# A nanobody interface with a Streptomyces carrier domain-containing protein

The target was a carrier domain-containing protein from Streptomyces, or possibly one domain of it: MSVTDVVRRVLPEDRAGALSGPDQELRDLGLGSLELVGLLVAIEDAFSVRLPADVMHQATFRSVRTLTAALRTATEAEDPHARPR

The starting binder was a nanobody (VHH) of 123 residues: EVQLVESGGGLVKPGGSLRLSCAASGFISSRQLMAWFRQAPGKEREFVSAIFWFGLTDYARSVKGRFTISRDNAKNSLYLQMNSLRAEDTAVYYCAAFEYVYGGGRRKVTLYWGQGTLVTVSS

The predicted pose of the binder on its target:
């Protein structure tokens, strides 16, 4: 399951098809504050993570690309093999 | 049990200002979207503004530029500064909280409402 798939589930049904690429502004597709609460639940549930506070800011939820980067950061912090020696 | 208590409503002339407050207690997580809604007589309750625990804000188009939402996480308080008030802003204003809770291996959002505070904008 991709980040794009999760985002499409929480967007208004008539706007989900307009999600055309990873840099598309999600607020332009109807992702308001109430939809964002649903997105947080869906993302953390789908990827079995809790996003840390330091990735929780306005830029994080701008697009699929920024959200994916925040998820990658959260996942890498949980994997000690990703840390350089 | 979460409780939300609004205050600061009153009678004000058009063009005036009011500051609403909402005191919250009983949250079991640090993650809440806090919001203001309003309901004019004979109309459905409508969204006014919201603010996340991490500071992201949202406003209804009809109030953007005139109203400012803020919160004090240390006091569990939510505020709405209302400037350039108009007759159509007359309504009962409600504090709401969407509390995101992780417990028992499950993520859940619970919605809580305050009792409301009346704002009347009249000459």
């Amino acid at each position: 399951m991709s980040v794009t798939d999760v985002v499409r589930r929480v967007l208004p049904e008539d706007r989900a098809g307009a999600l055309s690429g990873p840099d598309q502004e999600l607020r332009d597709l109807g992702l308001g504050s109430l939809e964002l609460v649903g997105l947080l639940v869906a993302i953390e549930d789908a990827f079995s993570v809790r996003l840390p506070a330091d990735v929780m800011h306005q830029a994080t939820f701008r697009s699929v690309r920024t959200l994916t980067a925040a998820l990658r950061t959260a996942t890498e912090a949980e994997d000690p093999h990703a840390r350089p020696r | 049990e979460v409780q939300l208590v609004e205050s600061g409503g009153g009678l004000v002339k058009p063009g005036g200002s009011l500051r609403l407050s909402c005191a919250a207690s009983g949250f079991i997580s640090s993650r809440q979207l806090m919001a203001w809604f309003r309901q004019a007589p004979g109309k459905e309750r409508e969204f006014v503004s919201a603010i996340f625990w991490f500071g992201l804000t949202d406003y209804a188009r009809s109030v953007k530029g005139r109203f400012t939402i803020s919160r004090d996480n240390a006091k569990n308080s939510l505020y709405l500064q209302m400037n350039s008030l108009r007759a159509e802003d007359t309504a009962v204003y409600y504090c709401a909280a969407f509390e995101y809770v992780y417990g028992g291996g499950r993520r859940k959002v619970t919605l809580y409402w305050g009792q409301g505070t009346l704002v009347t904008v009249s000459s």

All structures and binding outcomes described here were predicted by computation, not measured. Residues are numbered sequentially along each chain, not by an antibody scheme.

The site on the target was largely helical. Its hydrophobic surface included Leu34, Leu36, Val37, Leu40 and Val41, preceded by Ser33, along with a patch formed by Met56, His57, Gln58 and Phe61. Target Glu44, Asp45 and Arg50 supplied a charged region. Of the nanobody's binding loops, CDR2 covered the Met56 patch and the area around Ser33, while CDR1 and CDR3 each reached both the hydrophobic helix and the charged region.

Each trial edited the best design so far, called the incumbent, and was compared with it.

## CDR2 and the patch around target Met56

Trial 1 changed binder Phe54 to Met, an edit predicted to reduce affinity sharply. The phenylalanine had rested against target Met56, His57 and Phe61, whereas the variant could not be placed reliably on the target. Methionine is also hydrophobic, so the result suggested that this patch needed the shape and rigidity of a ring. The starting design remained the incumbent.

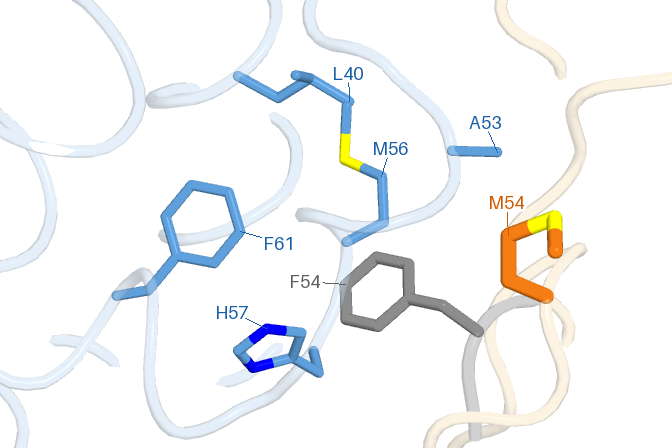
Binder Phe54 to Met beside target Met56, His57 and Phe61, with the old side chain in gray, the new one in orange and target residues in blue. Each close-up shows one of several predicted models, with close polar atoms joined by dashes; the text goes by what most predictions agree on, which may be fewer bonds.

In trial 2, the Trp53 to Ile variant was predicted to be a far weaker binder than the incumbent. Binder Trp53 had lain against target Leu40 and Met56, and no dependable binding geometry emerged without it. Isoleucine probably could not span the surface covered by the broad indole ring. The edit was discarded.

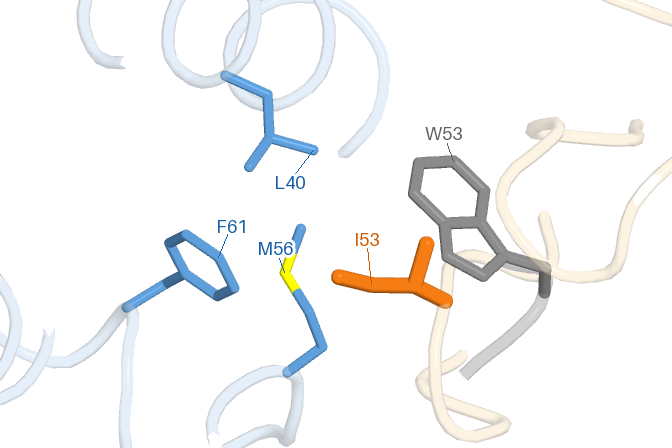
Binder Trp53 to Ile, superimposed on the earlier design's pose, with target Leu40, Met56 and Phe61.

Trial 3 combined Ser30 to Asp, Gln32 to Val and Trp53 to Asn, and the modelled variant engaged the target much less strongly than the incumbent did. Neither Ser30 nor Gln32, both in CDR1, had made a steady target contact, and the new complex was too uncertain to interpret. Loss of the tryptophan was the likeliest cause in view of trial 2, although the other edits could have contributed. None was kept.

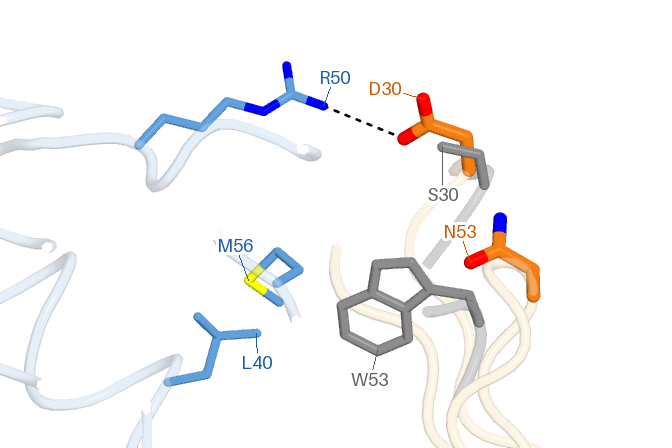
Binder Trp53 to Asn and Ser30 to Asp, with target Leu40, Arg50 and Met56.

## The target helix from Ser33 to Asp45

Trial 4, Tyr100 to Arg, left the binder's predicted hold on the target looser. This CDR3 tyrosine had touched target Val41 and Glu44 and formed a hydrogen bond with the glutamate. Arginine could in principle have paired with that acid, but the variant had no well-defined placement. A complementary charge was apparently a poor exchange for an aromatic ring beside a hydrophobic helix, and the tyrosine stayed.

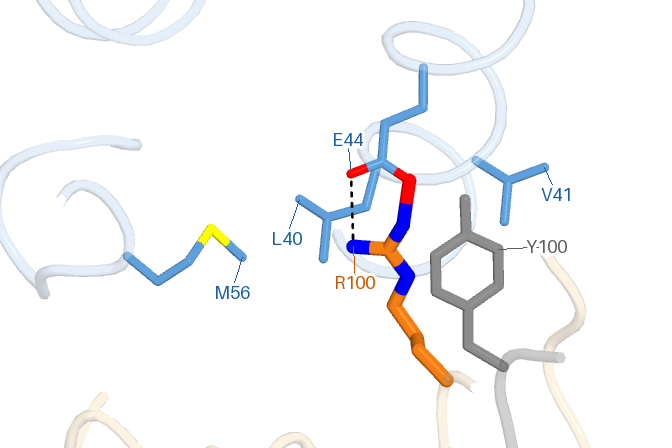
Binder Tyr100 to Arg, with target Leu40, Val41 and Glu44.

With Leu33 to Pro, in trial 5, the binder was expected to bind far less tightly. The CDR1 leucine had nestled against target Ser33, Leu34 and Val37, and the proline variant gave no trustworthy complex. Proline has less reach, restricts the backbone and lacks an amide hydrogen, so it may have disturbed both the packing and the loop. It was rejected.

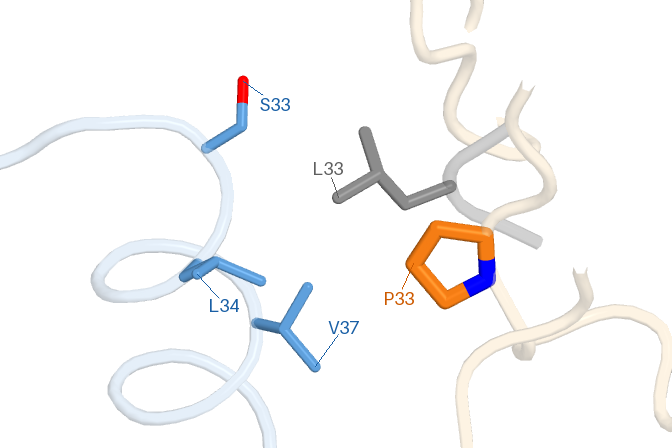
Binder Leu33 to Pro, with target Ser33, Leu34 and Val37.

Trial 6 changed binder Leu33 to Tyr, which the prediction classed as roughly affinity-neutral. Tyrosine preserved the packing against target Ser33, Leu34 and Val37 and added a hydrogen bond to the serine. Elsewhere, binder Arg107 lost its hydrogen bond to the backbone of target Val49, and binder Val109 lost contact with target Val37. These changes may have offset one another. The incumbent kept its leucine.

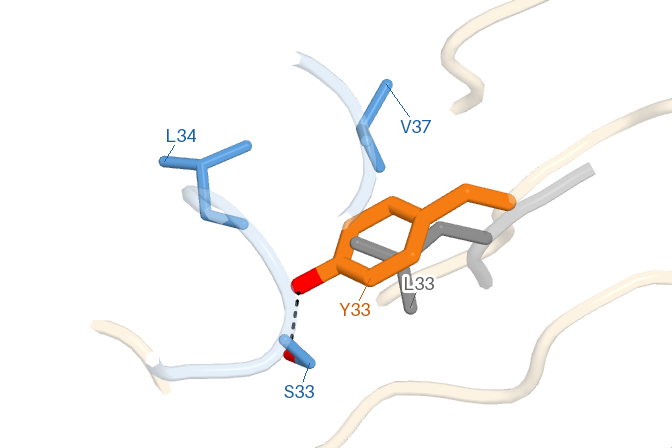
Binder Leu33 to Tyr, with target Ser33, Leu34 and Val37.

In trial 7, a variant carrying Phe54 to Tyr, Tyr100 to Trp and Arg107 to Ile was computed to be much the weaker binder. Binder Arg107 had formed salt bridges with target Glu44 and Asp45, which isoleucine cannot do. The other edits added a hydroxyl to the ring facing target Phe61 and enlarged the ring facing target Val41. Any of these could have been costly, and there was no reliable structure to distinguish them. All were dropped.

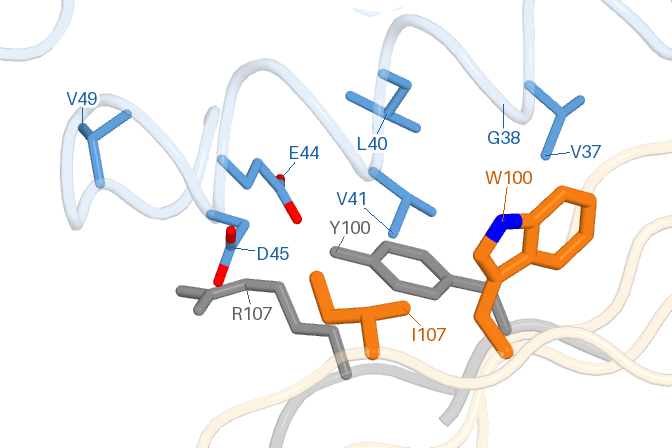
Binder Arg107 to Ile and Tyr100 to Trp, with target Val37, Leu40, Val41, Glu44 and Asp45.

The Leu33 to Ile variant of trial 8 was predicted to engage the target far less strongly than the incumbent did. No credible arrangement replaced the leucine's fit against target Ser33, Leu34 and Val37. Since leucine and tyrosine were tolerated here while isoleucine and proline were not, shape near the backbone probably mattered more than overall size. Isoleucine branches at its beta carbon, and proline closes a ring onto the backbone itself. Leucine was again retained.

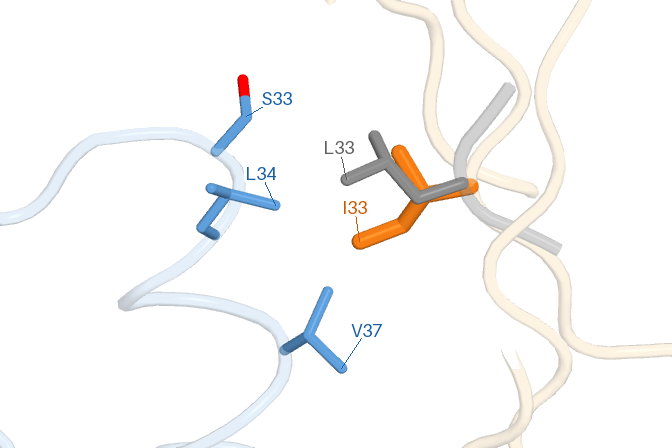
Binder Leu33 to Ile, with target Ser33, Leu34 and Val37.

## Contacts around target Glu44 and Gln58

Trial 9 combined Leu56 to Ser, Tyr100 to Phe and Val101 to Ile, which together left the binder's predicted hold tighter. Binder Ser56 touched target Gln58 as leucine had, and position 101 made no steady target contact before or after. Binder Phe100 gave up the tyrosine's contacts with target Val41 and Glu44 and settled against Val37 and Leu40, a suitable setting for a ring without a hydroxyl.

The surrounding interface also shifted. Binder framework residues Phe37 and Phe47 met target Leu34, and binder Tyr102 formed a hydrogen bond with target Glu44. That glutamate lost its salt bridge with binder Arg31 and its packing with binder Arg107, while binder Trp53 lost contact with target Leu40. The trial could not assign the gain to any single edit, and all three passed into the new incumbent.

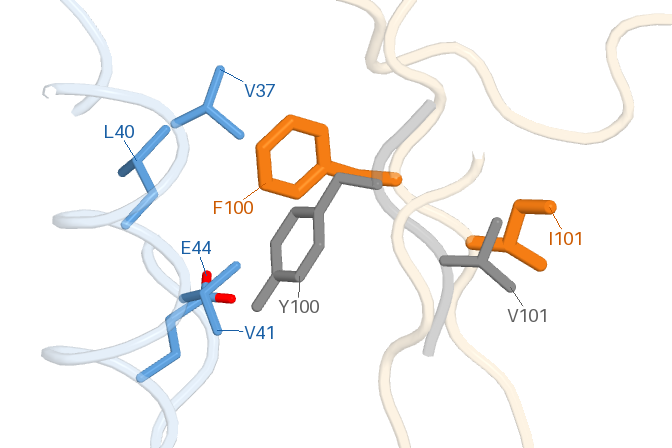
Binder Tyr100 to Phe and Val101 to Ile, with target Val37, Leu40, Val41 and Glu44.

With Arg107 to His, in trial 10, the binder was expected to bind about as tightly as the incumbent. The arginine had touched target Val41 and formed salt bridges with Glu44 and Asp45. Histidine lay against Val41 and Glu44 and made a hydrogen bond with the latter. Binder Tyr102 lost its contacts with target Glu44 and Arg50, but binder Arg31 regained its salt bridge, and binder Phe100 and Val109 reached target Val41 and Val37, respectively. The salt bridges at position 107 thus appeared replaceable, although the edit was not adopted.

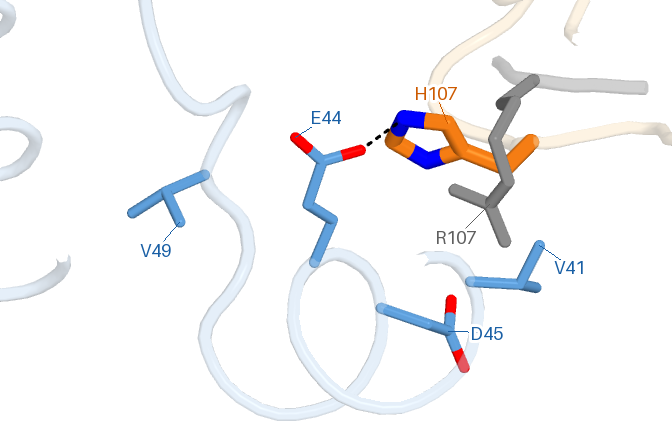
Binder Arg107 to His, with target Val41, Glu44 and Asp45.

Trial 11 changed binder Arg107 to Tyr, and the prediction classed it as strongly affinity-reducing. Tyrosine could not reproduce the salt bridges to target Glu44 and Asp45, and the variant's position on the target was unresolved. Because histidine had managed without those bridges, the larger rigid ring was a more plausible cause than the lost charge alone. The incumbent stood.

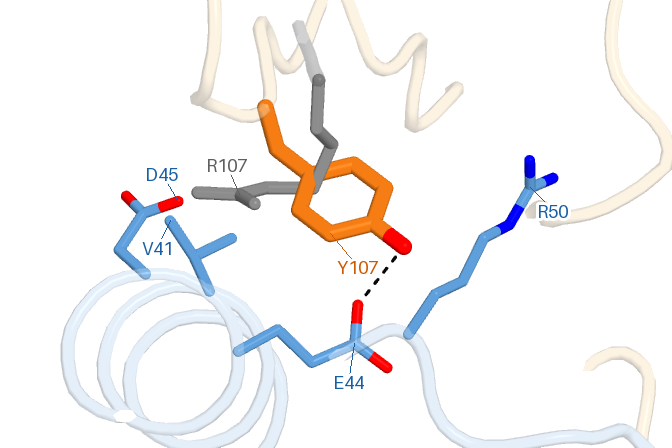
Binder Arg107 to Tyr, with target Val41, Glu44, Asp45 and Arg50.

In trial 12, the Ser56 to Leu variant was predicted to be a stronger binder than the incumbent. Both side chains contacted target Gln58, but leucine probably offered more nonpolar surface to the glutamine's methylene groups. Binder Val109 also gained contact with target Val37, while binder Phe47 parted from target Leu34. The edit restored the starting CDR2 residue and was carried forward. It also implied that the gain in trial 9 had come from one or both CDR3 edits, in spite of the serine.

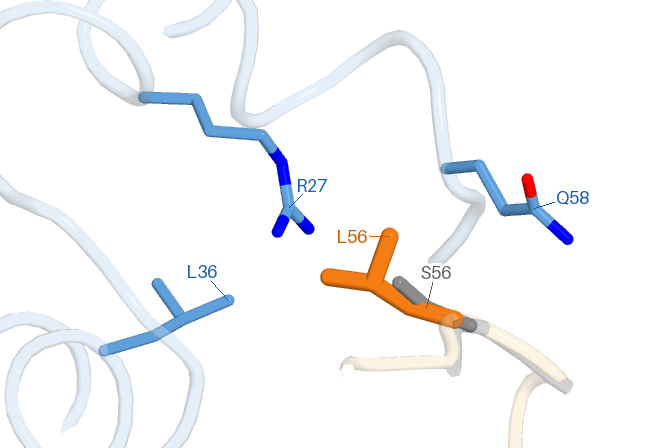
Binder Ser56 to Leu, with target Arg27, Leu36 and Gln58.

Trial 13, Arg107 to Pro, tightened the binder's modelled hold relative to the incumbent. In that design the arginine had contacted only target Glu44, through packing and a salt bridge. Proline sat against target Val41 and Glu44, while the neighbouring binder Arg106 formed a salt bridge with target Asp45 and binder Phe47 returned to target Leu34. Proline may have stiffened CDR3 in a useful conformation while its neighbour supplied the charge pairing. This variant became the incumbent.

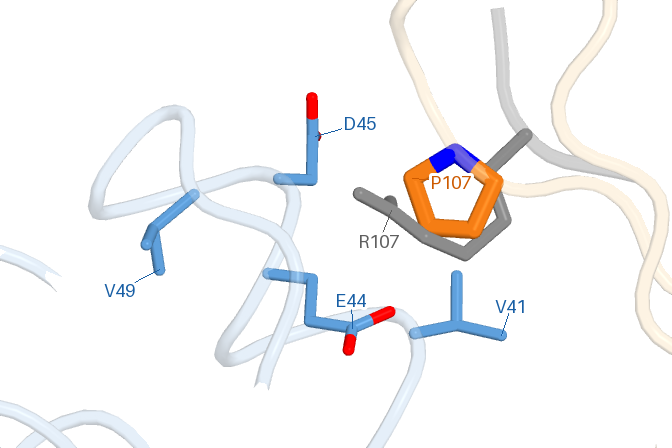
Binder Arg107 to Pro, with target Val41, Glu44 and Asp45.

## The target's Arg50 loop and the surface around Leu34

The Arg31 to Asp edit of trial 14 left the binder's predicted hold much looser. This CDR1 arginine had made a hydrogen bond to the backbone of target Leu51, whereas aspartate formed a salt bridge with target Arg50. Binder Phe47 also lost target Leu34, and the backbone of binder Gly55 lost a hydrogen bond to target Gln58. The new charge pair apparently did not repay these losses, and the short aspartate could not replace a long hydrogen bond donor. Arginine was kept.

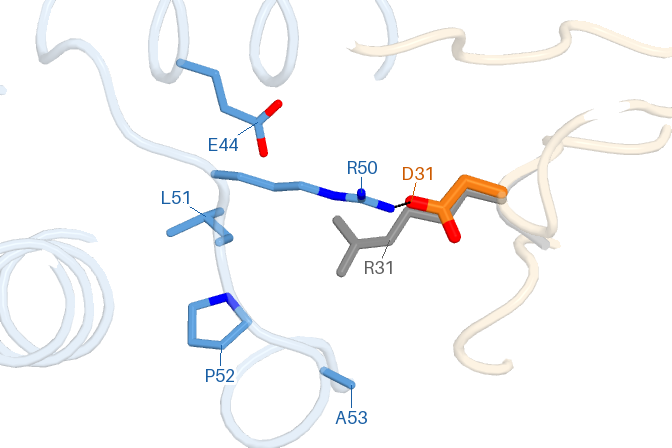
Binder Arg31 to Asp, with target Glu44, Arg50 and Leu51.

With Arg31 to Leu, Phe52 to Asn and Arg106 to Glu, in trial 15, the binder was expected to bind far less tightly. The edits removed the donor to the backbone of target Leu51, replaced a CDR2 ring that had covered target Ser33, Leu36 and Val37, and reversed the charge facing target Asp45. Each was plausibly harmful, but the complex was poorly defined and their effects could not be separated. None was retained.

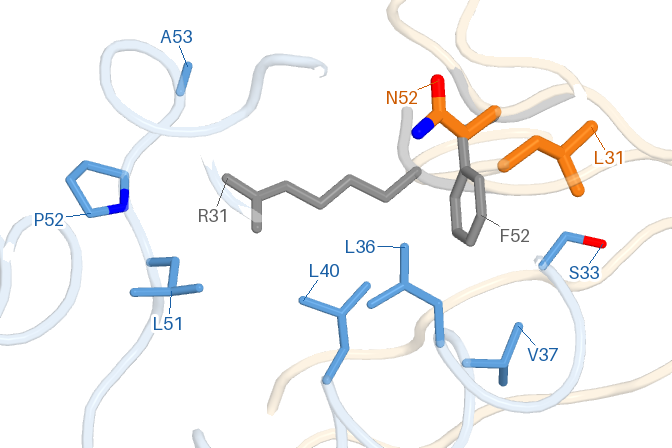
Binder Arg31 to Leu and Phe52 to Asn, superimposed on the earlier design's pose, with target Ser33, Leu36, Val37 and Leu51.

Trial 16 changed binder Phe98 to Gly, which brought a large computed loss of affinity. The CDR3 phenylalanine had leaned on target Leu34, and the variant found no convincing placement. Glycine removed the side chain and allowed more backbone freedom, so both lost packing and a less ordered loop were possible causes. The edit was rejected.

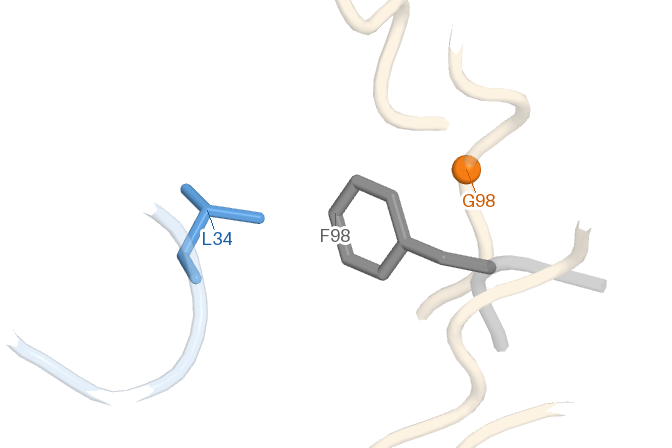
Binder Phe98 to Gly, with target Leu34.

## The interface as a whole

The best design overall was the incumbent from trial 13: EVQLVESGGGLVKPGGSLRLSCAASGFISSRQLMAWFRQAPGKEREFVSAIFWFGLTDYARSVKGRFTISRDNAKNSLYLQMNSLRAEDTAVYYCAAFEFIYGGGRPKVTLYWGQGTLVTVSS

It differed from the start by Tyr100 to Phe, Val101 to Ile and Arg107 to Pro. It was predicted to bind far better than the starting design, although confidence in its modelled interface was only moderate.

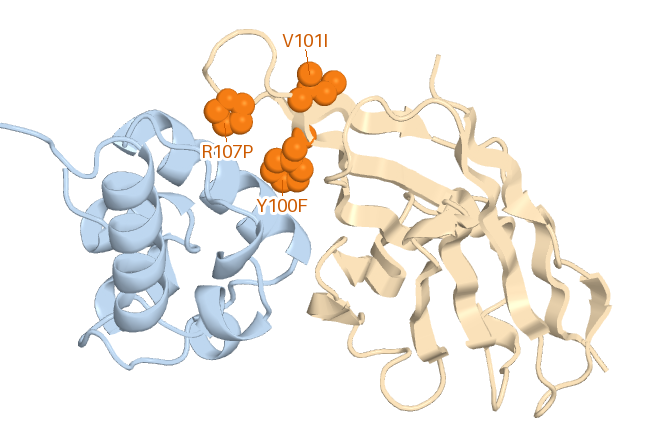
The final complex, with the target in pale blue, the binder in pale orange and the side chains that differ from the start as orange spheres.

The predictions favored a binder that covered the target's hydrophobic surface with aromatic side chains. In CDR2, Phe52 lay over target Leu36 and Val37, and Trp53 and Phe54 occupied the patch around target Met56. Binder Phe98 and framework Phe37 and Phe47 gathered at target Leu34, while binder Phe100, never tested alone, met target Val37 and Leu40. Leucine was preferred to serine at binder position 56, and either leucine or tyrosine suited position 33.

Around this core, the favored design used binder Arg31 as a donor to the backbone of target Leu51. Binder Asp58, Tyr102 and the Gly55 backbone made hydrogen bonds with target Ser33, Glu44 and Gln58, respectively. Proline was preferred at binder position 107, with Arg106 beside it to pair with target Asp45.

The predictions disfavored replacing the binder's rings at positions 53, 54, 98 and 100 with the nonaromatic residues tried, even hydrophobic ones. They also argued against proline or isoleucine at 33, tyrosine at 107 and aspartate at 31. A nearby opposite charge on the target was not, in these models, enough to justify giving up aromatic packing or a hydrogen bond to the backbone.